# Side-chain replacements in a minibinder against a DUF2190 family protein

The target is a DUF2190 family protein from Aestuariivirga sp., and the sequence used here may represent one domain of it. Its binding site is a largely hydrophobic surface made of strands and neighbouring loops.

Target sequence: MNNFVHEGHFLEVTAPYDVTSGDGLLRGALFGIATSWARQGETVSISTAGVFDLKRETDEHWEVGEPIYWDDAGKRFTREAKGAVMVGVAVSHTRGQDHPWVRGKLIGHAALQESRNDPT

Starting minibinder, 77 residues: SEEERLLAEARRKARRHARNNPYLEYIRARPLPEGGVLIVYRFKPENLPLGFVLYPDGTIEPKEEVDDEDFRAPADQ

Modelled complex:
Amino acid sequence: MNNFVHEGHFLEVTAPYDVTSGDGLLRGALFGIATSWARQGETVSISTAGVFDLKRETDEHWEVGEPIYWDDAGKRFTREAKGAVMVGVAVSHTRGQDHPWVRGKLIGHAALQESRNDPT
Amino acid sequence: SEEERLLAEARRKARRHARNNPYLEYIRARPLPEGGVLIVYRFKPENLPLGFVLYPDGTIEPKEEVDDEDFRAPADQ
Repeated sequence: MNNFVHEGHFLEVTAPYDVTSGDGLLRGALFGIATSWARQGETVSISTAGVFDLKRETDEHWEVGEPIYWDDAGKRFTREAKGAVMVGVAVSHTRGQDHPWVRGKLIGHAALQESRNDPT
Repeated sequence: SEEERLLAEARRKARRHARNNPYLEYIRARPLPEGGVLIVYRFKPENLPLGFVLYPDGTIEPKEEVDDEDFRAPADQ
């Protein structure tokens, strides 16, 4: 039996906070990029799949294959696992100071990291 | 040949990169009919494929989808 409905790359969700197009949106284990403006409590479409240029602090850099985290308290993408959730993986080497973006592929959800048990 | 050279380069780069990145496992590299060499990693935290294409000019671009056979078949030696 074929239980496929559609790709699920775009989903409608209740916005947990005000968003505009291009903002990260975390709701439970669901993470995506808002495709439009919405106030908290309104329905918004998010993209859950694909490769995006994600805003970064220019002192944070990635090698291909390193996780990208979403810091929901600060509403930003980061290298730091503490207090954040894994949402993507870098698909280009990103370093230097010439632009505030990291190119990342979304993993399709927000994930708890094994680093919570890391003895560092 | 250029294809053989590019494949060897892709394998060398991918194996080195996976050794230096604790989140990736190298799975395989193979030439594509349309040109370039497909590189497939496993992204360990989520057990997901991560694909790239190495082109003759040295650029590497992410591949949107990785076929199940490229991800699930036995890895390159």

In the starting model, binder F43 lies against target P67, M86 and V89, while binder P45, E46, L48 and L50 between them cover target M86, V89, I107 and H109. Binder H17, N21, Y23 and L24 meet the target stretch from V64 to P67. Binder F52 and P62 rest on target V91, and the backbone of binder E64 hydrogen-bonds to target K105.

All structures and effects on binding described here are computed predictions, not measurements. Each variant is made by replacing binder residues in the best design so far.

## F43Y

Binder F43, on strand 2, packs against target P67, M86 and V89, and tyrosine adds a hydroxyl to its ring. This variant is predicted to bind far more weakly than the starting design and is set aside. It has no reliable docked position, so its contacts are unknown. A plausible cost is the burial of a polar group among nonpolar side chains.

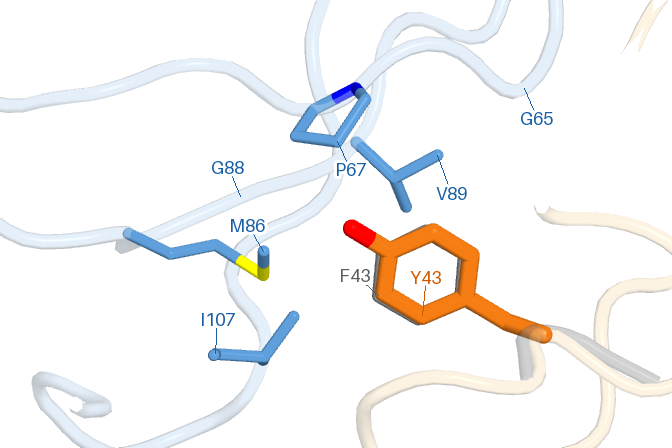
F43Y laid onto the earlier pose, with the old side chain gray, the new one orange, and target residues, including P67, M86 and V89, blue. Each close-up shows one of several predicted models, with close polar atoms joined by dashes; the text counts only contacts that most of the models share.

## N21Q

Binder N21 sits in a loop and hydrogen-bonds to the backbone of target V64. Glutamine keeps the amide and adds a methylene. The computed result is much tighter binding, and N21Q is carried forward.

Q21 gives up the hydrogen bond and lies against target G65. Glycine leaves its backbone exposed, and the longer side chain may fit that surface better.

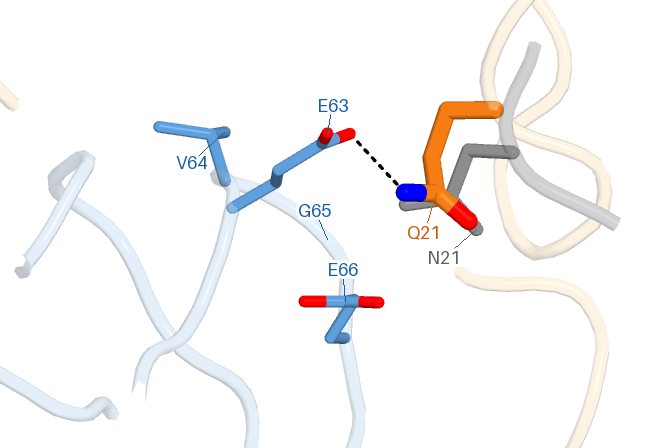
N21Q beside target E63, V64, G65 and E66.

## E46D

Binder loop residue E46 touches target I107 and hydrogen-bonds to target H109. According to the model, shortening it to aspartate probably impairs recognition severely, so E46 stays. The variant finds no dependable placement. Since the charge is unchanged, reach is the likely problem: the shorter side chain may not bring its carboxylate to H109.

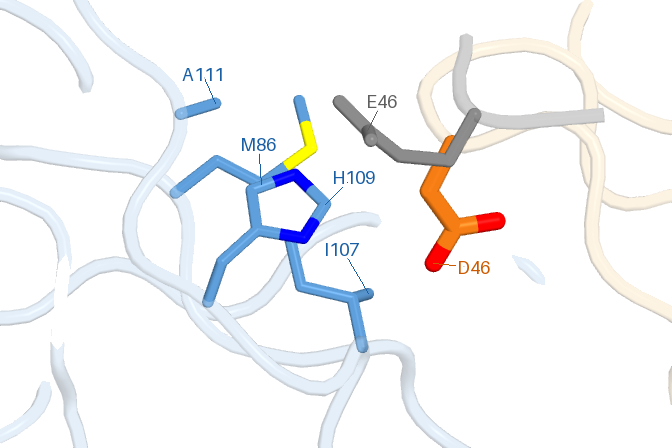
E46D laid onto the earlier pose, near target M86, I107 and H109.

## Y23Q/E46D

Consider E46D together with a replacement of binder Y23, a loop residue that now contacts target E66 and P67. Relative to the best design so far, predicted affinity is greatly lowered, and neither replacement is kept. The binder's position is again uncertain. Because E46D alone causes a large loss, the effect of removing the aromatic ring cannot be read from this pair.

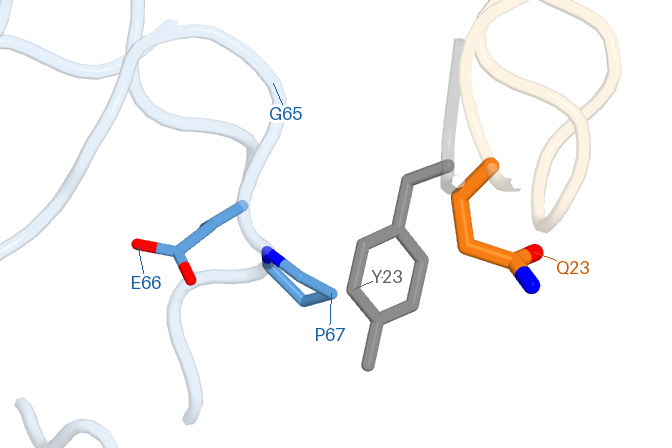
Y23Q laid onto the earlier pose, near target G65, E66 and P67.

## K63Y

Binder K63 lies in a loop and makes no lasting contact with the target. With tyrosine in its place, predicted affinity is about level, and the design keeps K63. The tyrosine does not engage the target either, which suggests that an aromatic ring has nothing to pack against here.

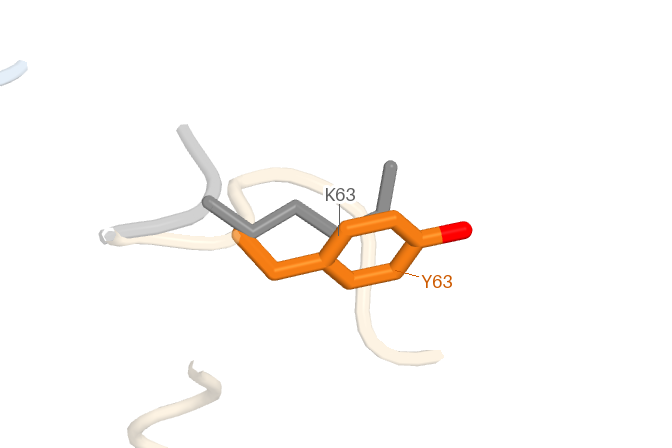
K63Y, with no target residue near enough to be drawn.

## F43I

Isoleucine offers target P67, M86 and V89 a branched aliphatic side chain in place of the binder's F43 ring. Introduced into this binder, it is a large setback for predicted binding and is dropped. No clear binding arrangement emerges. Isoleucine is hydrophobic and suits strands, so the loss more likely reflects its smaller size or different shape.

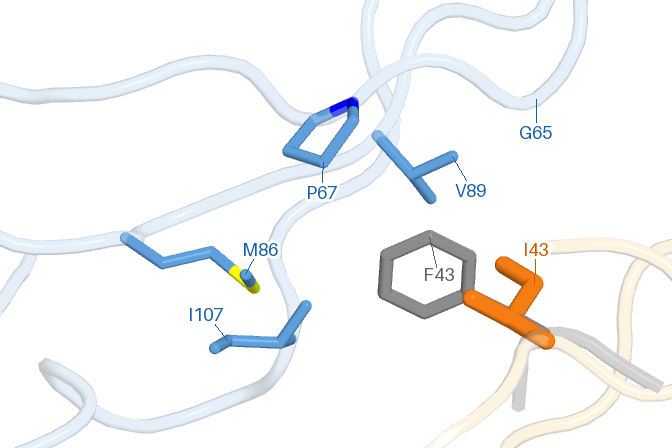
F43I laid onto the earlier pose, facing target P67, M86 and V89.

## F43M

Methionine replaces the same ring, over target P67, M86 and V89, with a flexible, unbranched chain. This variant is expected to bind far more weakly than the best design so far, which stands. The model cannot place it with confidence. Flexibility apparently does not make up for the loss of a broad, rigid face.

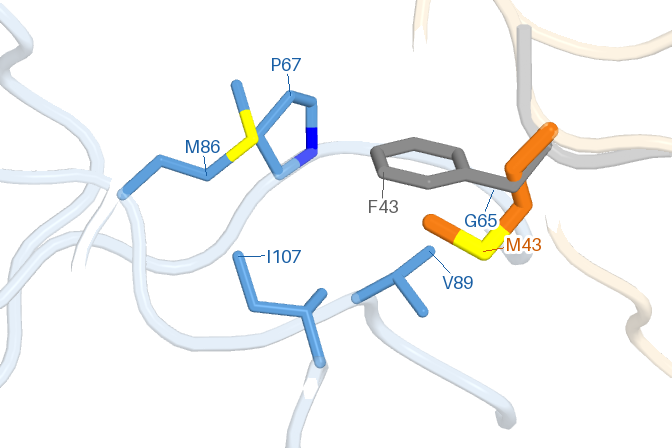
F43M laid onto the earlier pose, facing target P67, M86 and V89.

## F43L

Leucine branches at the same carbon as phenylalanine, making it a close aliphatic substitute for binder F43 against target P67, M86 and V89. The calculation gives much weaker binding, and F43 is retained. The docking is too uncertain to assign contacts, but the result suggests that this patch needs the full ring.

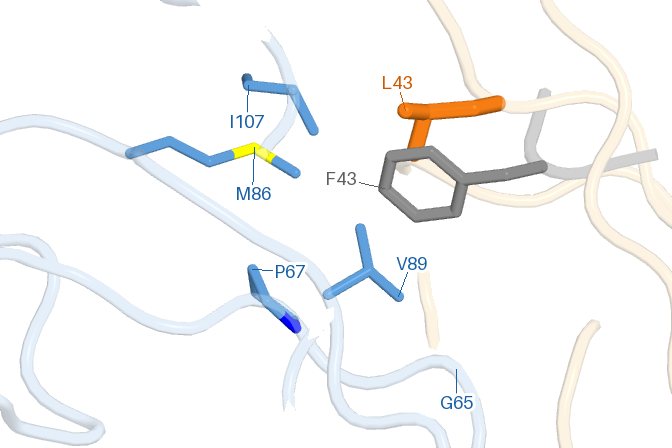
F43L with target P67, M86, V89 and I107.

## L48M/A75R

Binder L48, on strand 3, rests against target I107, whereas binder A75 is a loop residue with no persistent target contact. According to the model, L48M/A75R probably enhances recognition, and both replacements are carried forward.

M48 still touches I107, R75 makes no steady contact, and binder E46 gains packing against target M86. Methionine may let this region settle more closely, while arginine could act by offsetting the binder's acidic tail. Neither is tested alone, so the gain belongs to the pair.

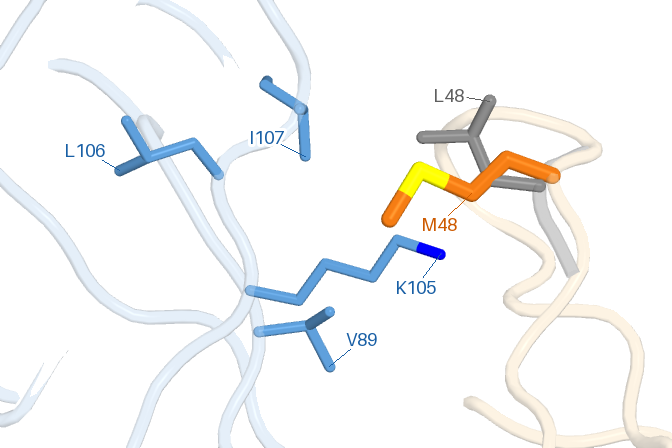
L48M with target V89, K105, L106 and I107.

## E65D

Consider shortening binder E65, a loop residue without a stable partner on the target, to aspartate. Predicted affinity is neither appreciably raised nor lowered, and E65 stays. D65 also lacks a partner. The backbone hydrogen bond from binder E64 to target K105 disappears, suggesting that this bond contributes little by itself.

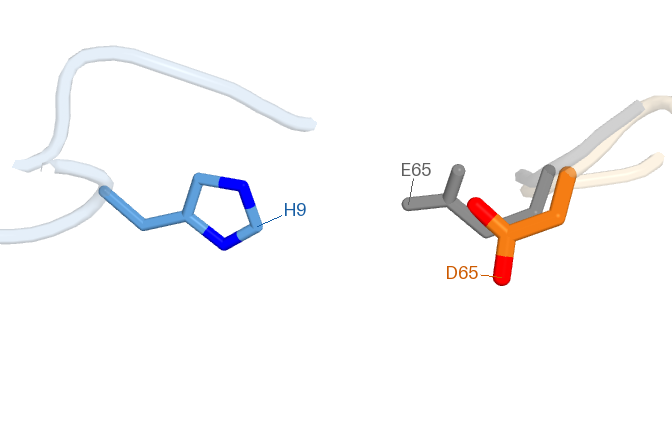
E65D with target H9.

## F43V/E64K

Here valine replaces binder F43 over target P67, M86 and V89, and lysine reverses the charge of binder E64, the loop residue whose backbone bonds to target K105. The prediction is a large loss of affinity, and the pair is discarded. No trustworthy complex is obtained. The other F43 variants make valine a likely cause, although repulsion between the new lysine and target K105 could contribute.

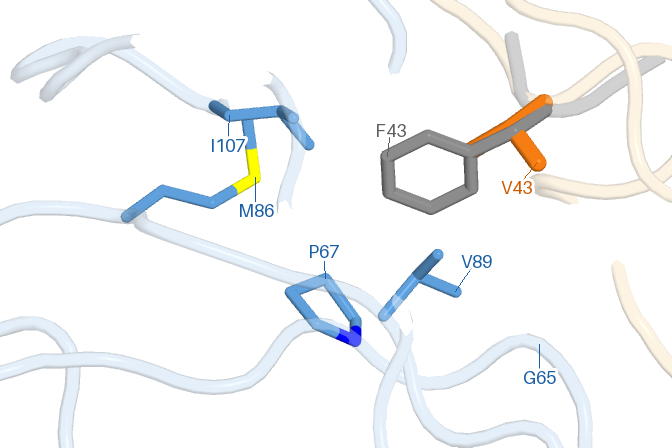
F43V laid onto the earlier pose, facing target P67, M86 and V89.

## P45S

Binder P45 touches target M86 from the loop between strands 2 and 3. Serine at this position is a major setback for modelled binding, so proline remains. The variant has no well-defined position on the target. Serine offers less nonpolar surface and frees the backbone, which may unsettle the loop that presents binder E46.

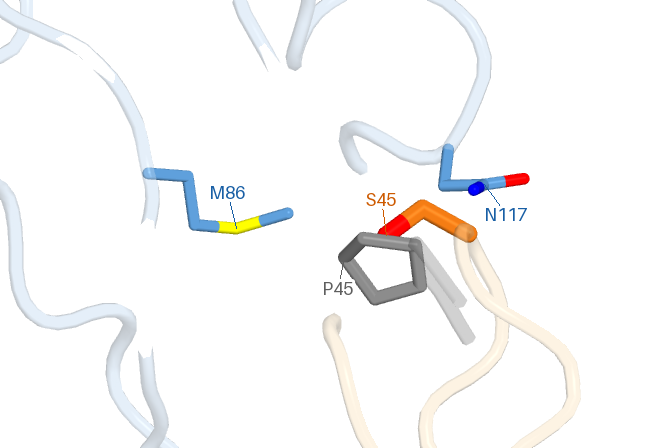
P45S laid onto the earlier pose, near target M86 and N117.

## L24R/P45S

This variant combines P45S with arginine in place of binder L24, which lies on strand 1 against target V64 and G65. It is predicted to bind far more weakly than the best design so far and is not kept. Its contacts cannot be assigned reliably. A charged side chain may suit this nonpolar contact poorly, but P45S alone is enough to account for the loss.

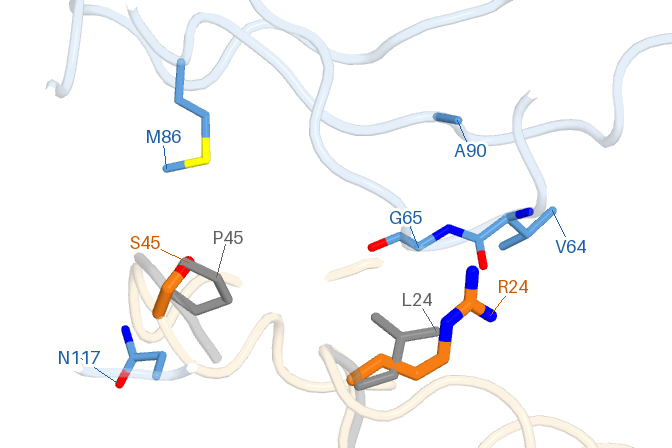
L24R/P45S laid onto the earlier pose, near target V64, G65 and M86.

## E64Y

Binder E64, whose backbone hydrogen-bonds to target K105, becomes tyrosine. Computed binding is much weaker, and E64 is retained.

Y64 packs against target V51 instead, and the binder shifts on the target. Since E65D loses the K105 bond at little cost, the shift is the more likely explanation. A new hydrophobic contact may be harmful if it draws the rest of the interface out of alignment.

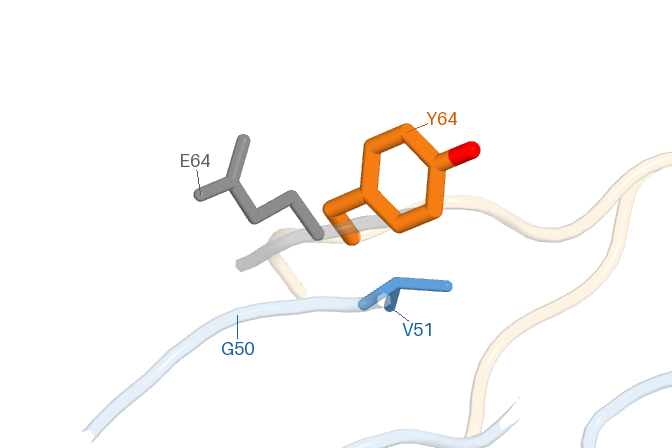
E64Y beside target G50 and V51.

## Q21N

Binder Q21, lying against target G65, returns to asparagine, now with L48M/A75R present. In the model this probably impairs recognition, so Q21 stays.

N21 recovers its hydrogen bond to the backbone of target V64, but binder L24 loses contact with that valine, and binder E64 loses its bond to target K105. Glutamine is thus preferred in both backgrounds, perhaps because it lets neighbouring residues seat better.

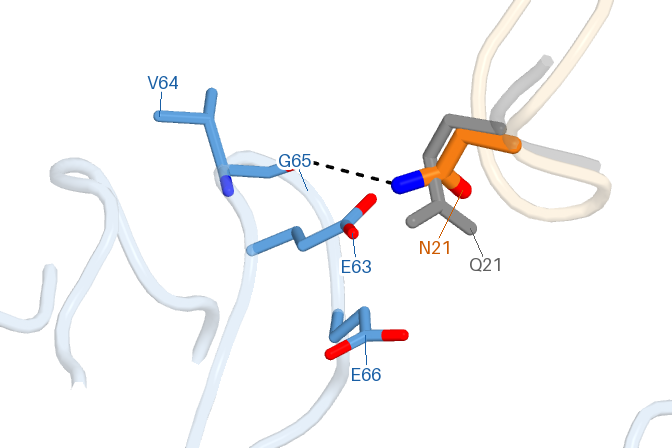
Q21N beside target E63, V64, G65 and E66.

## P62G

Consider glycine in place of binder P62, which rests on target V91 from strand 4. Predicted affinity is lowered, and the replacement is dropped. G62 has no lasting target contact, although the backbone of binder P49 gains a hydrogen bond to target K105. That bond apparently cannot offset the lost packing and a more flexible strand.

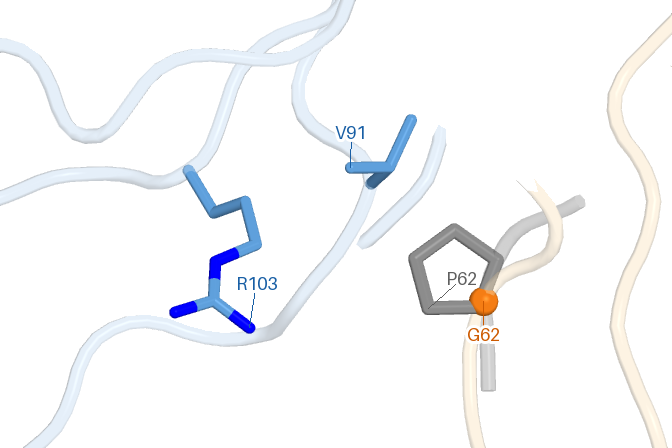
P62G with target V91 and R103.

## P62V

Valine replaces the binder's P62 ring, against target V91, with a branched nonpolar side chain. The prediction is a gain in affinity, and P62V is carried forward.

V62 keeps the V91 contact, and binder P49 again forms its backbone bond to target K105. Glycine also allows that bond, so the difference probably lies in valine's packing and its preference for strands.

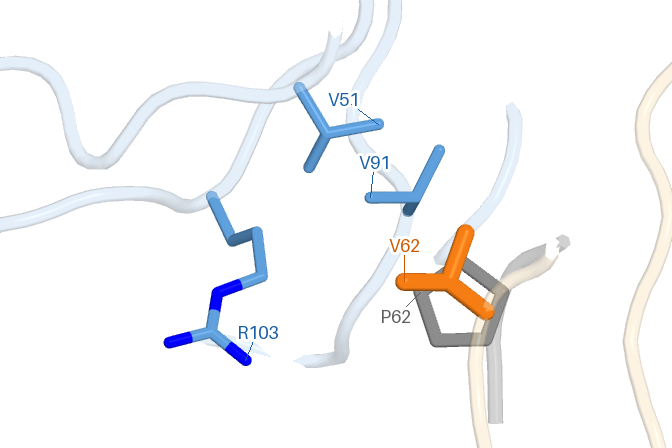
P62V with target V51, V91 and R103.

## N21Q/L48M/P62V/A75R

The best design overall carries N21Q/L48M/P62V/A75R. It is predicted to bind far better than the starting design, and its interface is modelled with confidence.

Final sequence: SEEERLLAEARRKARRHARNQPYLEYIRARPLPEGGVLIVYRFKPENMPLGFVLYPDGTIEVKEEVDDEDFRAPRDQ

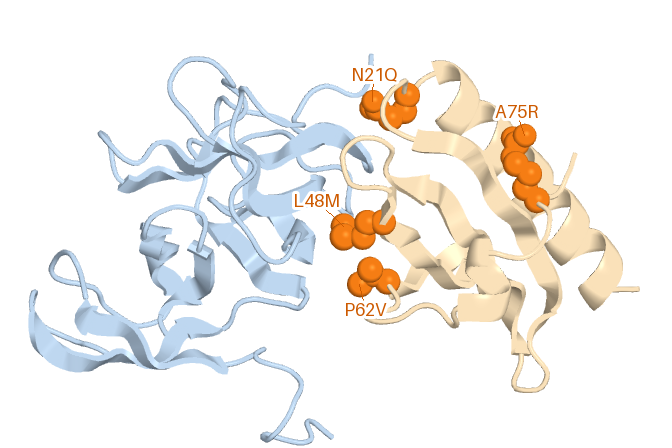
The final complex, with the target pale blue, the binder pale orange, and the side chains that differ from the start as orange spheres.

## What this target wants from a binder

The predictions favor a closely fitted hydrophobic interface with phenylalanine at binder position 43, against target P67, M86 and V89. Nearby they favor proline at 45 against target M86 and the full reach of glutamate at 46 toward target H109. They also prefer glutamine to asparagine at 21, over target G65, and valine to proline or glycine at 62, against target V91. Methionine at 48, touching target K105 and I107, is supported only in combination with R75.

Binder H17, Y23, L24, P49, L50 and F52 also line the modelled interface, but no variant isolates their side-chain preferences. The replacements tried at binder positions 63 and 65 make little difference.

The predictions argue against a hydroxylated ring or an aliphatic side chain at binder position 43, serine at 45, a shorter acid at 46, glycine at 62 and tyrosine at 64. Across these variants, matching side-chain length and shape to the target's surface appears to matter more than gaining an individual backbone hydrogen bond.